The target is bS16, a protein of the small ribosomal subunit, here from Elusimicrobiota. The sequence used may represent one domain of the protein.

Target sequence: MAVVIRLQRVGKKSQPQYRVVAIEKSAAVGKEAKEVLGQYHPCNPNVAEQVKLNMPRVEYWMKVGAKPSETVASLIKKASAK

The binding site spans loops, strands and helices, mixing nonpolar patches with charged side chains. The binder is a helical minibinder of 89 residues.

Starting binder sequence: SLEEVMELAELVLLMELDELLEFLSGMADQMEKNAPDDPKARELVGKIRAILAANRPLTDEEKDIVREAYVLNREIIAEAAERERRANQ

Here is the predicted structure of the unmutated complex.
């Protein structure tokens, strides 16, 4: 079915933290991600620790048709520019 | 650098509305916790809370408020980390 790459909120209420996950688009309460692909910590003051992506796995999922959310697409683009 | 921080703020603004509002709620809580007596932080938290209550797509003005709050919050967190380092010396 349709797989997307999106953010999954983790962390405490006052600590916005996210996983980047490959997950079926229709997975409503579906907490069962197909794969965890990285981390995103937008409030971490250390820029190097804000984004961690497993790029080979991200590229695999995109190659097989997974669609990244707009935010995730920008994270991927930023990681690839290095 | 400020340019890098602004790029990070733009990433936050790309979130879907529900995600963005949840992020803003967390950031406002974080700012209150880490800088309860900072008048600028109080002002921006108040504006963020109004954005949350409106519960609709953000206007350009509201997006500018988010950018300003994001930048200040990163400064607040950096200053808190510096205070902790000095206290541990």
């Amino acid at each position: 079915m349709a797989v997307v790459i999106r953010l999954q909120r983790v962390g405490k209420k006052s600590q916005p933290q996210y996983r980047v996950v490959a997950i079926e688009k229709s997975a409503a309460v579906g907490k069962e991600a197909k794969e965890v692909l990285g981390q995103y910590h937008p409030c971490n003051p250390n820029v190097a620790e804000q984004v961690k992506l497993n790029m080979p796995r991200v590229e695999y999922w995109m190659k097989v048709g997974a669609k990244p959310s707009e935010t995730v697409a920008s994270l991927i683009k930023k990681a690839s520019a290095k | 650098s400020l340019e890098e921080v602004m790029e990070l703020a733009e990433l936050v603004l790309l979130m879907e509305l529900d995600e963005l509002l949840e992020f803003l709620s967390g950031m406002a809580d974080q700012m209150e916790k880490n800088a309860p007596d900072d008048p600028k932080a109080r002002e921006l938290v108040g504006k963020i809370r109004a954005i949350l209550a409106a519960n609709r797509p953000l206007t350009d003005e509201e997006k500018d408020i988010v950018r300003e709050a994001y930048v200040l919050n990163r400064e607040i967190i950096a200053e808190a980390a510096e205070r902790e380092r000095r206290a541990n010396q």

In the starting model, the binder's first helix lies against target Q50 and the helical stretch from E70 to K78, and the loop after it reaches target Y18. The second helix runs past target R9, K13, S14 and P16. The second and fourth helices both meet the target loop carrying P42, C43 and P45.

Nothing here was measured in a lab: the structures and the effect of each change are computed predictions. Every variant is made from, and compared with, the best design so far, called the working design. Substitutions always refer to the binder.

G26N, in the second helix, is strongly disfavored by the calculation. The original glycine lies just within reach of target K13, S14 and P16, and with asparagine there the binder can no longer be placed with confidence. Glycine has no side chain, so it may be what lets the helix approach this target loop so closely.

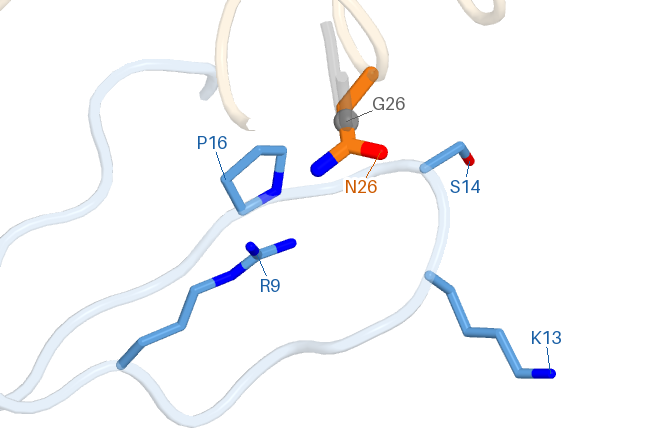
G26N beside target R9, K13, S14 and P16, with the old side chain in gray, the new one in orange and target residues in blue. These views use one predicted model apiece and draw its polar contacts as dashes; a bond that most other predictions lack is treated as absent in the text.

Changing F23Y and Q30G together is disfavored. In the working design, binder F23 rests against target P16, P42 and C43, while Q30, further along the second helix, brushes target S14 and C43. The variant yields no reliable arrangement of the complex. A tyrosine hydroxyl may be unwelcome in that nonpolar patch, and glycine can loosen a helix, but the two effects cannot be separated.

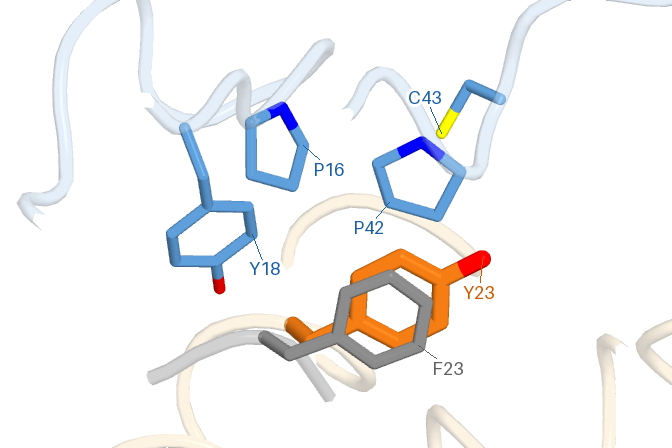
F23Y with target P16, Y18, P42 and C43.

The calculation strongly disfavors E22K. Binder E22, on the second helix, lies against target R9 and forms a salt bridge with it. Lysine would put a positive charge opposite the arginine, a likely reason why the binder's position becomes uncertain.

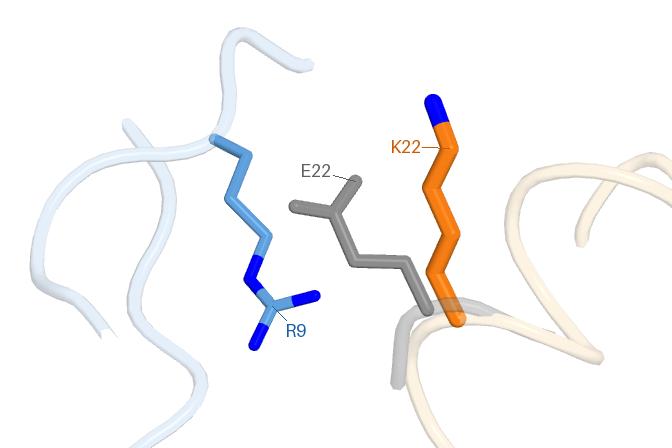
E22K and target R9.

M15T combined with G26F is strongly disfavored too. Binder M15, in the loop after the first helix, contacts target Y18 and makes a backbone hydrogen bond with target T71. Threonine has less reach, while phenylalanine puts a large ring where glycine sat close to target K13, S14 and P16. Either could be responsible, and there is no dependable model of the complex to inspect.

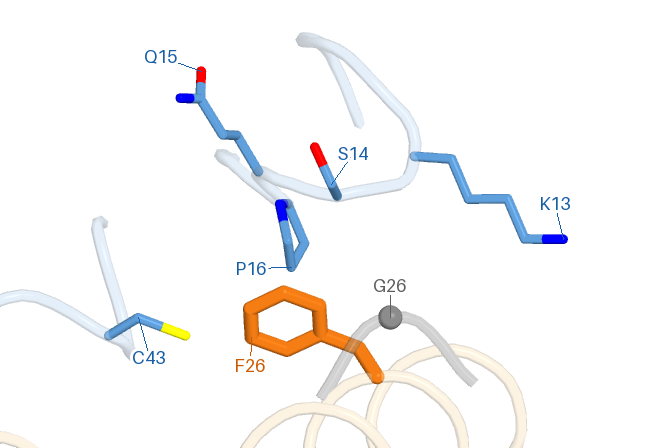
G26F with target K13, S14, Q15, P16 and C43.

E22D is strongly favored by the calculation and enters the working design. Aspartate keeps the salt bridge to target R9 with a side chain one carbon shorter, giving up glutamate's packing against the arginine. Further along the helix, binder Q30 now settles against target C43. One reading is that the shorter acid satisfies R9 while letting the helix seat better. Together with E22K, this suggests that both charge and length matter here.

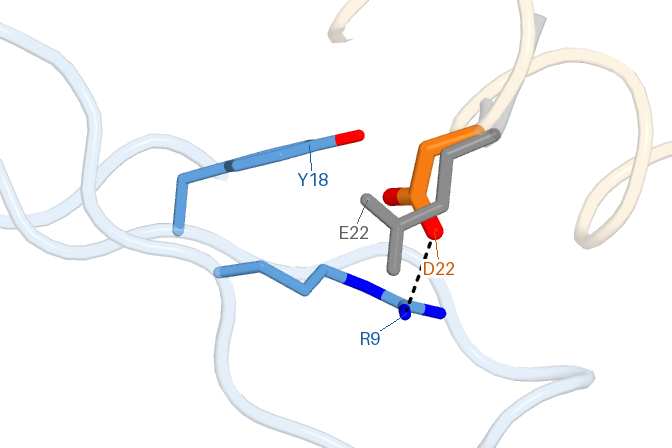
E22D with target R9 and Y18.

The pair D29Y and Q30S, both on the second helix, is disfavored. Binder D29 had a salt bridge to target K13 and contact with S14. Tyrosine lies against both residues but has no charge to offer the lysine. Serine at position 30 loses the contact with target C43 and only grazes S14. Either loss could account for the result.

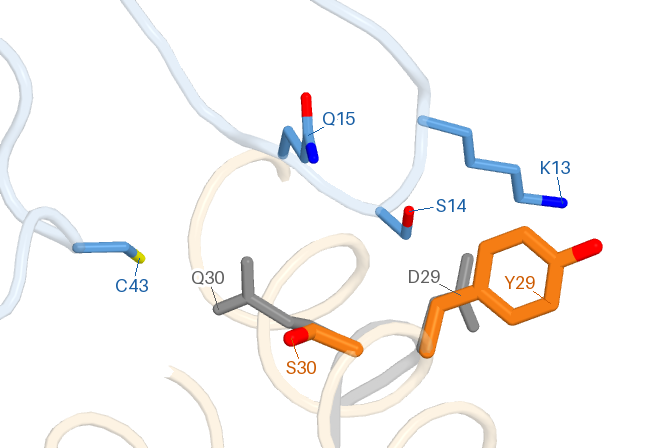
D29Y and Q30S with target K13, S14, Q15 and C43.

G26E is strongly disfavored, leaving the binder without a clear placement. An acid might seem a good match for nearby target R9 and K13, but it also needs room that glycine did not. Since neutral asparagine fared similarly, crowding against the target loop is a more consistent explanation than charge.

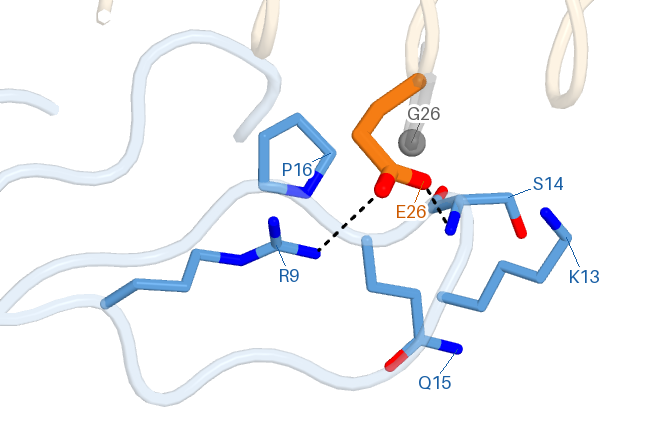
G26E with target R9, K13, S14, Q15 and P16.

On the fourth helix, R74E is strongly disfavored by the calculation. Binder R74 lies along target P45 and hydrogen bonds to the backbone of N44 and P45. Arginine can donate hydrogen bonds to backbone carbonyls, whereas the shorter, negatively charged glutamate cannot. That probably explains why no trustworthy complex emerges.

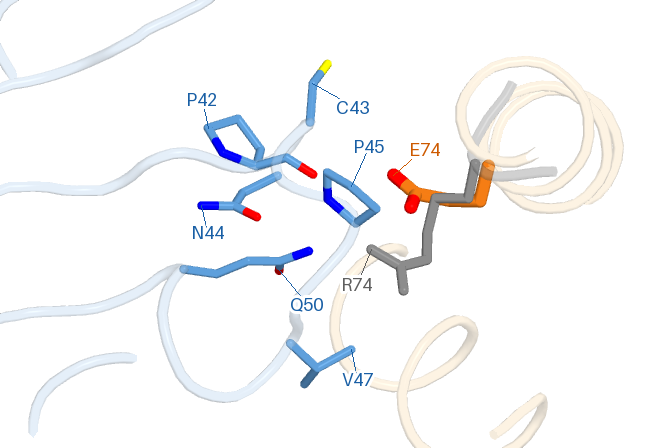
R74E with target P42, C43, N44, P45, V47 and Q50.

V12T, in the first helix, is disfavored. Valine and threonine have similar shapes, and both make only glancing contact with target Y40 and P42. The differences appear nearby: binder L11 gains packing against target Y40 and L75, and binder M15 against Y40, while binder L14 loses its contacts with target E70 and T71, including a backbone hydrogen bond. The added hydroxyl may shift how the end of this helix sits.

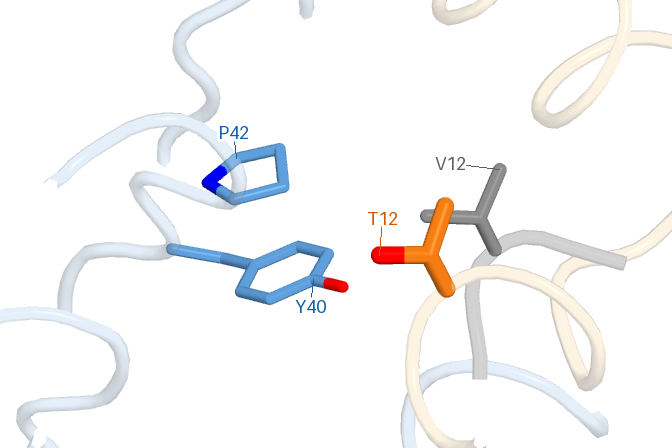
V12T with target Y40 and P42.

The calculation favors L14K, which joins E22D in the working design. Leucine, at the end of the first helix, lay against target E70 and T71 and had a backbone hydrogen bond to T71. Lysine only skims T71 and S74. Meanwhile, binder L11 gains packing with target Y40 and L75, binder M15 trades its hydrogen bond to T71 for packing, and binder Y70 loses packing with target P42. These mixed changes do not clearly explain the gain, though a positive charge may suit the neighborhood of target E70.

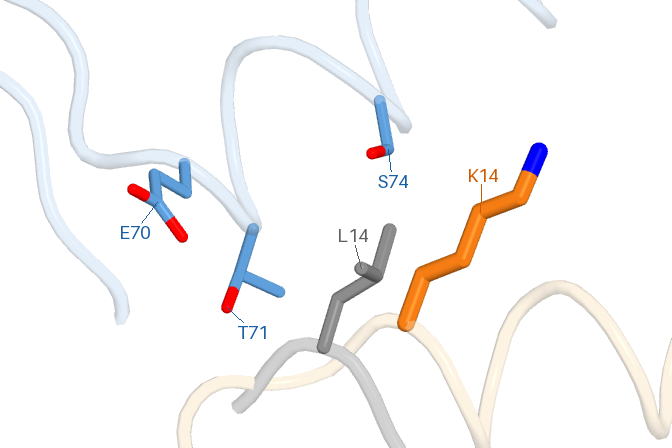
L14K with target E70, T71 and S74.

M15I is strongly disfavored. In the working design, this loop methionine rests against target Y18 and T71, and with isoleucine the model cannot settle on a binding position. Both side chains are hydrophobic, so shape is the likely issue: methionine is long and flexible, while isoleucine branches right beside the backbone.

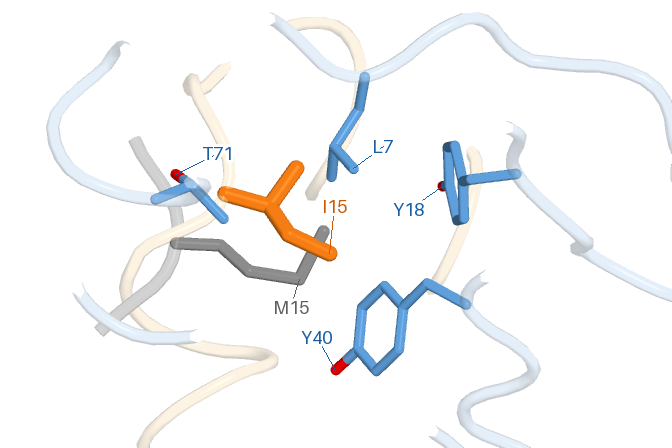
M15I with target L7, Y18, Y40 and T71.

A variant carrying M15S and Y70Q is also strongly disfavored, and its placement is uncertain. Serine is probably too small to replace methionine against target Y18 and T71. On the fourth helix, binder Y70 had been hydrogen bonding to target Q50 and the backbone of P42, which glutamine may not reach. The result fits a need for methionine at position 15, but does not show what Y70Q would do alone.

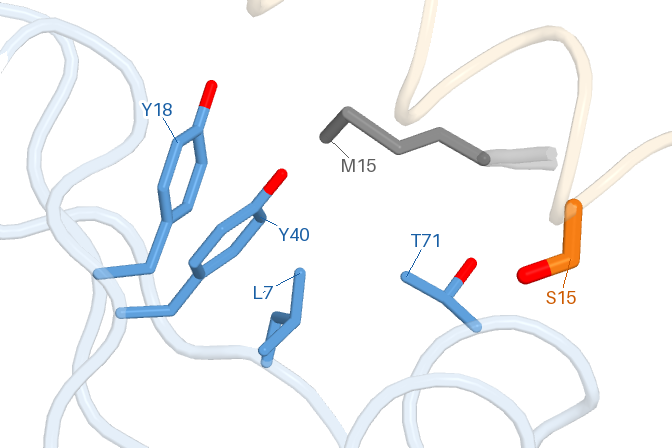
M15S, laid onto the earlier design's pose, with target L7, Y18, Y40 and T71.

Together, L11I and I77M are strongly favored by the calculation, and both are carried forward. On the first helix, binder L11 contacted target Y40, S74, L75 and K78, of which isoleucine keeps S74 and L75. On the fourth, binder I77 contacted target C43 and P45, and methionine keeps P45.

Elsewhere, binder K14 now lies against target E70, with a hydrogen bond to S74 and a backbone hydrogen bond to T71. Binder E16 no longer sits close to the like charge of target E70, though it also loses its backbone hydrogen bond to T71, and binder M15 loses its packing there. The benefit may come from this reseating around the end of the first helix, but neither substitution can be credited alone.

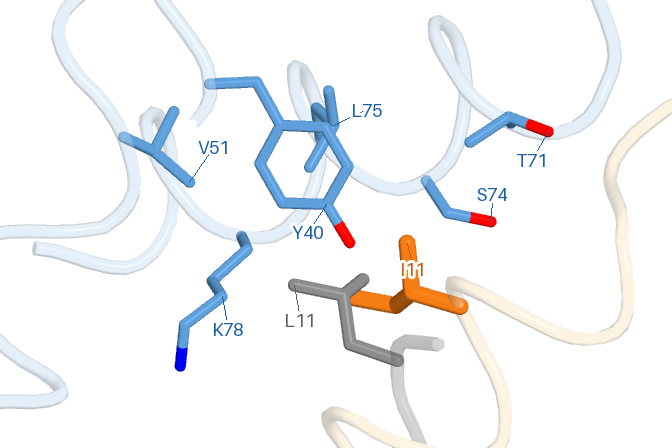
L11I with target Y40, V51, T71, S74, L75 and K78.

I11V paired with Q30H is strongly disfavored. Valine still meets target S74 and L75 and adds K78, which also gains a salt bridge from binder E7. Histidine gives up glutamine's packing against target C43 and its hydrogen bond to the S14 backbone, keeping only a faint contact with S14. The visible losses are at position 30, although a cost from the smaller valine cannot be excluded.

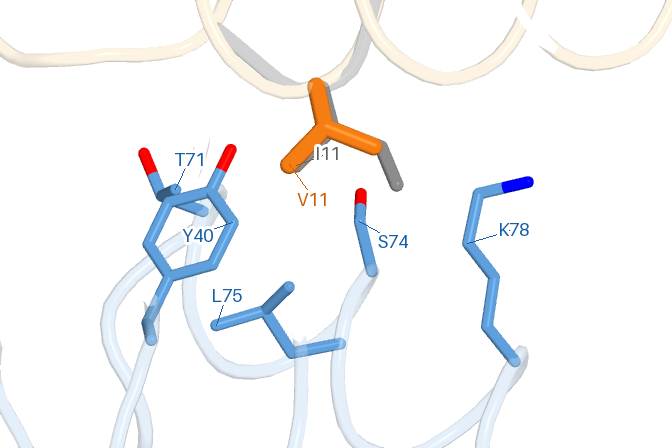
I11V with target Y40, T71, S74, L75 and K78.

L8A is essentially neutral in the calculation, so the working design keeps leucine. This first-helix side chain lies against target V47, Q50 and K78, whereas alanine only just reaches Y40, V47 and Q50. A residue can evidently look well packed and still contribute little to the prediction.

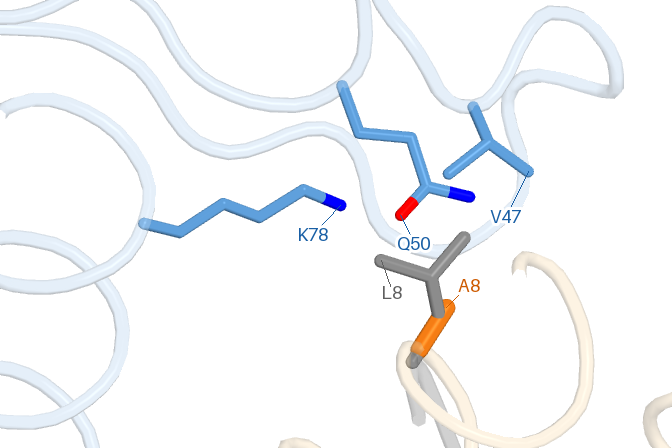
L8A with target V47, Q50 and K78.

Q30Y on its own is strongly disfavored. Like histidine, tyrosine loses both the hydrogen bond to the target S14 backbone and the packing against C43. New contacts from binder M77 to target C43, and from binder A78 to target P45, do not compensate. A rigid ring may be unable to fit where glutamine lay.

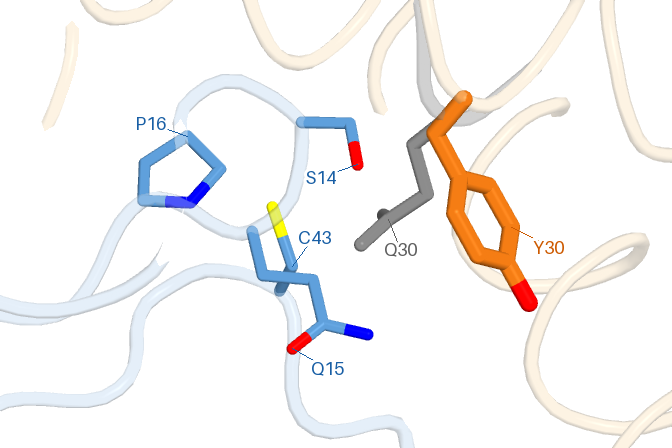
Q30Y with target S14, Q15, P16 and C43.

The calculation is about indifferent to E19L, and it is not kept. Glutamate, early in the second helix, hardly reaches target L7 and Y18, while leucine sits against both. Binder M15 also gains packing with target T71, and binder D22 adds packing with target R9 and a hydrogen bond to Y18. The contacts do not explain why these additions bring no benefit.

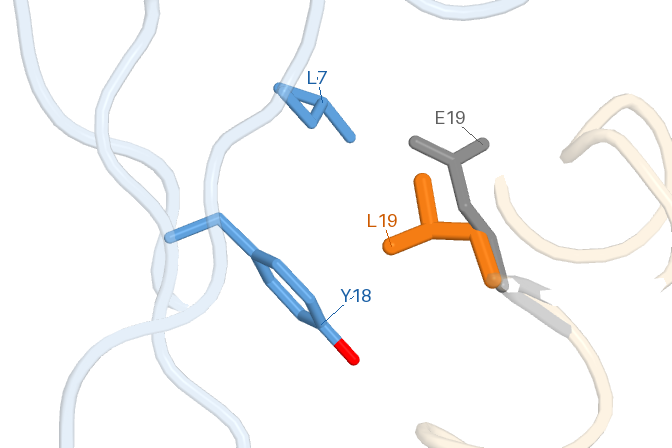
E19L with target L7 and Y18.

Q30L is neither clearly favored nor disfavored, and glutamine stays. Leucine loses the hydrogen bond to the target S14 backbone but preserves the contact with C43. Serine, histidine and tyrosine all lost that contact in disfavored variants, which suggests that packing against C43 matters more here than the hydrogen bond.

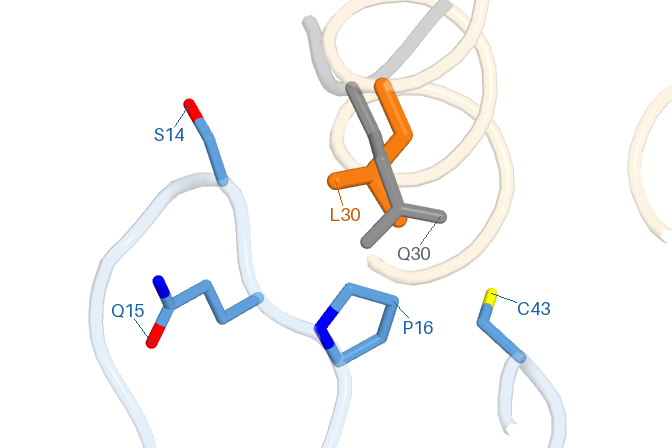
Q30L with target S14, Q15, P16 and C43.

The best design overall carries L11I, L14K, E22D and I77M. The calculation strongly favors it over the start, and its interface is predicted with confidence.

Final binder sequence: SLEEVMELAEIVLKMELDELLDFLSGMADQMEKNAPDDPKARELVGKIRAILAANRPLTDEEKDIVREAYVLNREIMAEAAERERRANQ

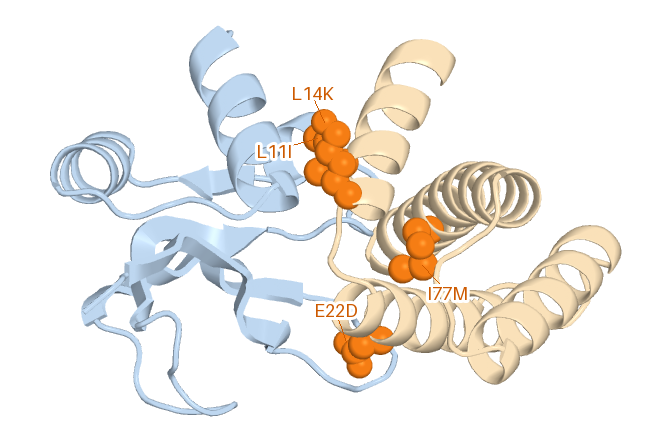
The whole final complex, with the target in pale blue, the binder in pale orange and the side chains that differ from the start as orange spheres.

Against this target, the predictions favor a second helix that fits closely and answers the target's positive charges. That means an acid at binder position 22 facing target R9, preferably aspartate, with glycine at 26 and a side chain at 30 that reaches target C43, such as glutamine or leucine. Binder F23 covers the patch of target P16, P42 and C43, and binder D29 pairs with target K13. Both look worth keeping, though each was changed only alongside another substitution.

On the binder's first helix and following loop, the predictions favor valine over threonine at 12, lysine over leucine at 14, and methionine at 15 against target Y18. Isoleucine at 11 and methionine at 77 are favored as a pair, meeting target L75 and P45 respectively. On the fourth helix, R74 supplies hydrogen bonding to the target's loop backbone, as does Y70, whose role was not isolated. Binder positions 8 and 19 tolerate the changes tried.

The changes to avoid, by these predictions, are added bulk at binder position 26, charge reversal at 22 or 74, an aromatic ring at 30, and a short or branched replacement for M15. Extra contacts alone are a poor guide at this site, where side-chain length, shape and charge appear to count for more.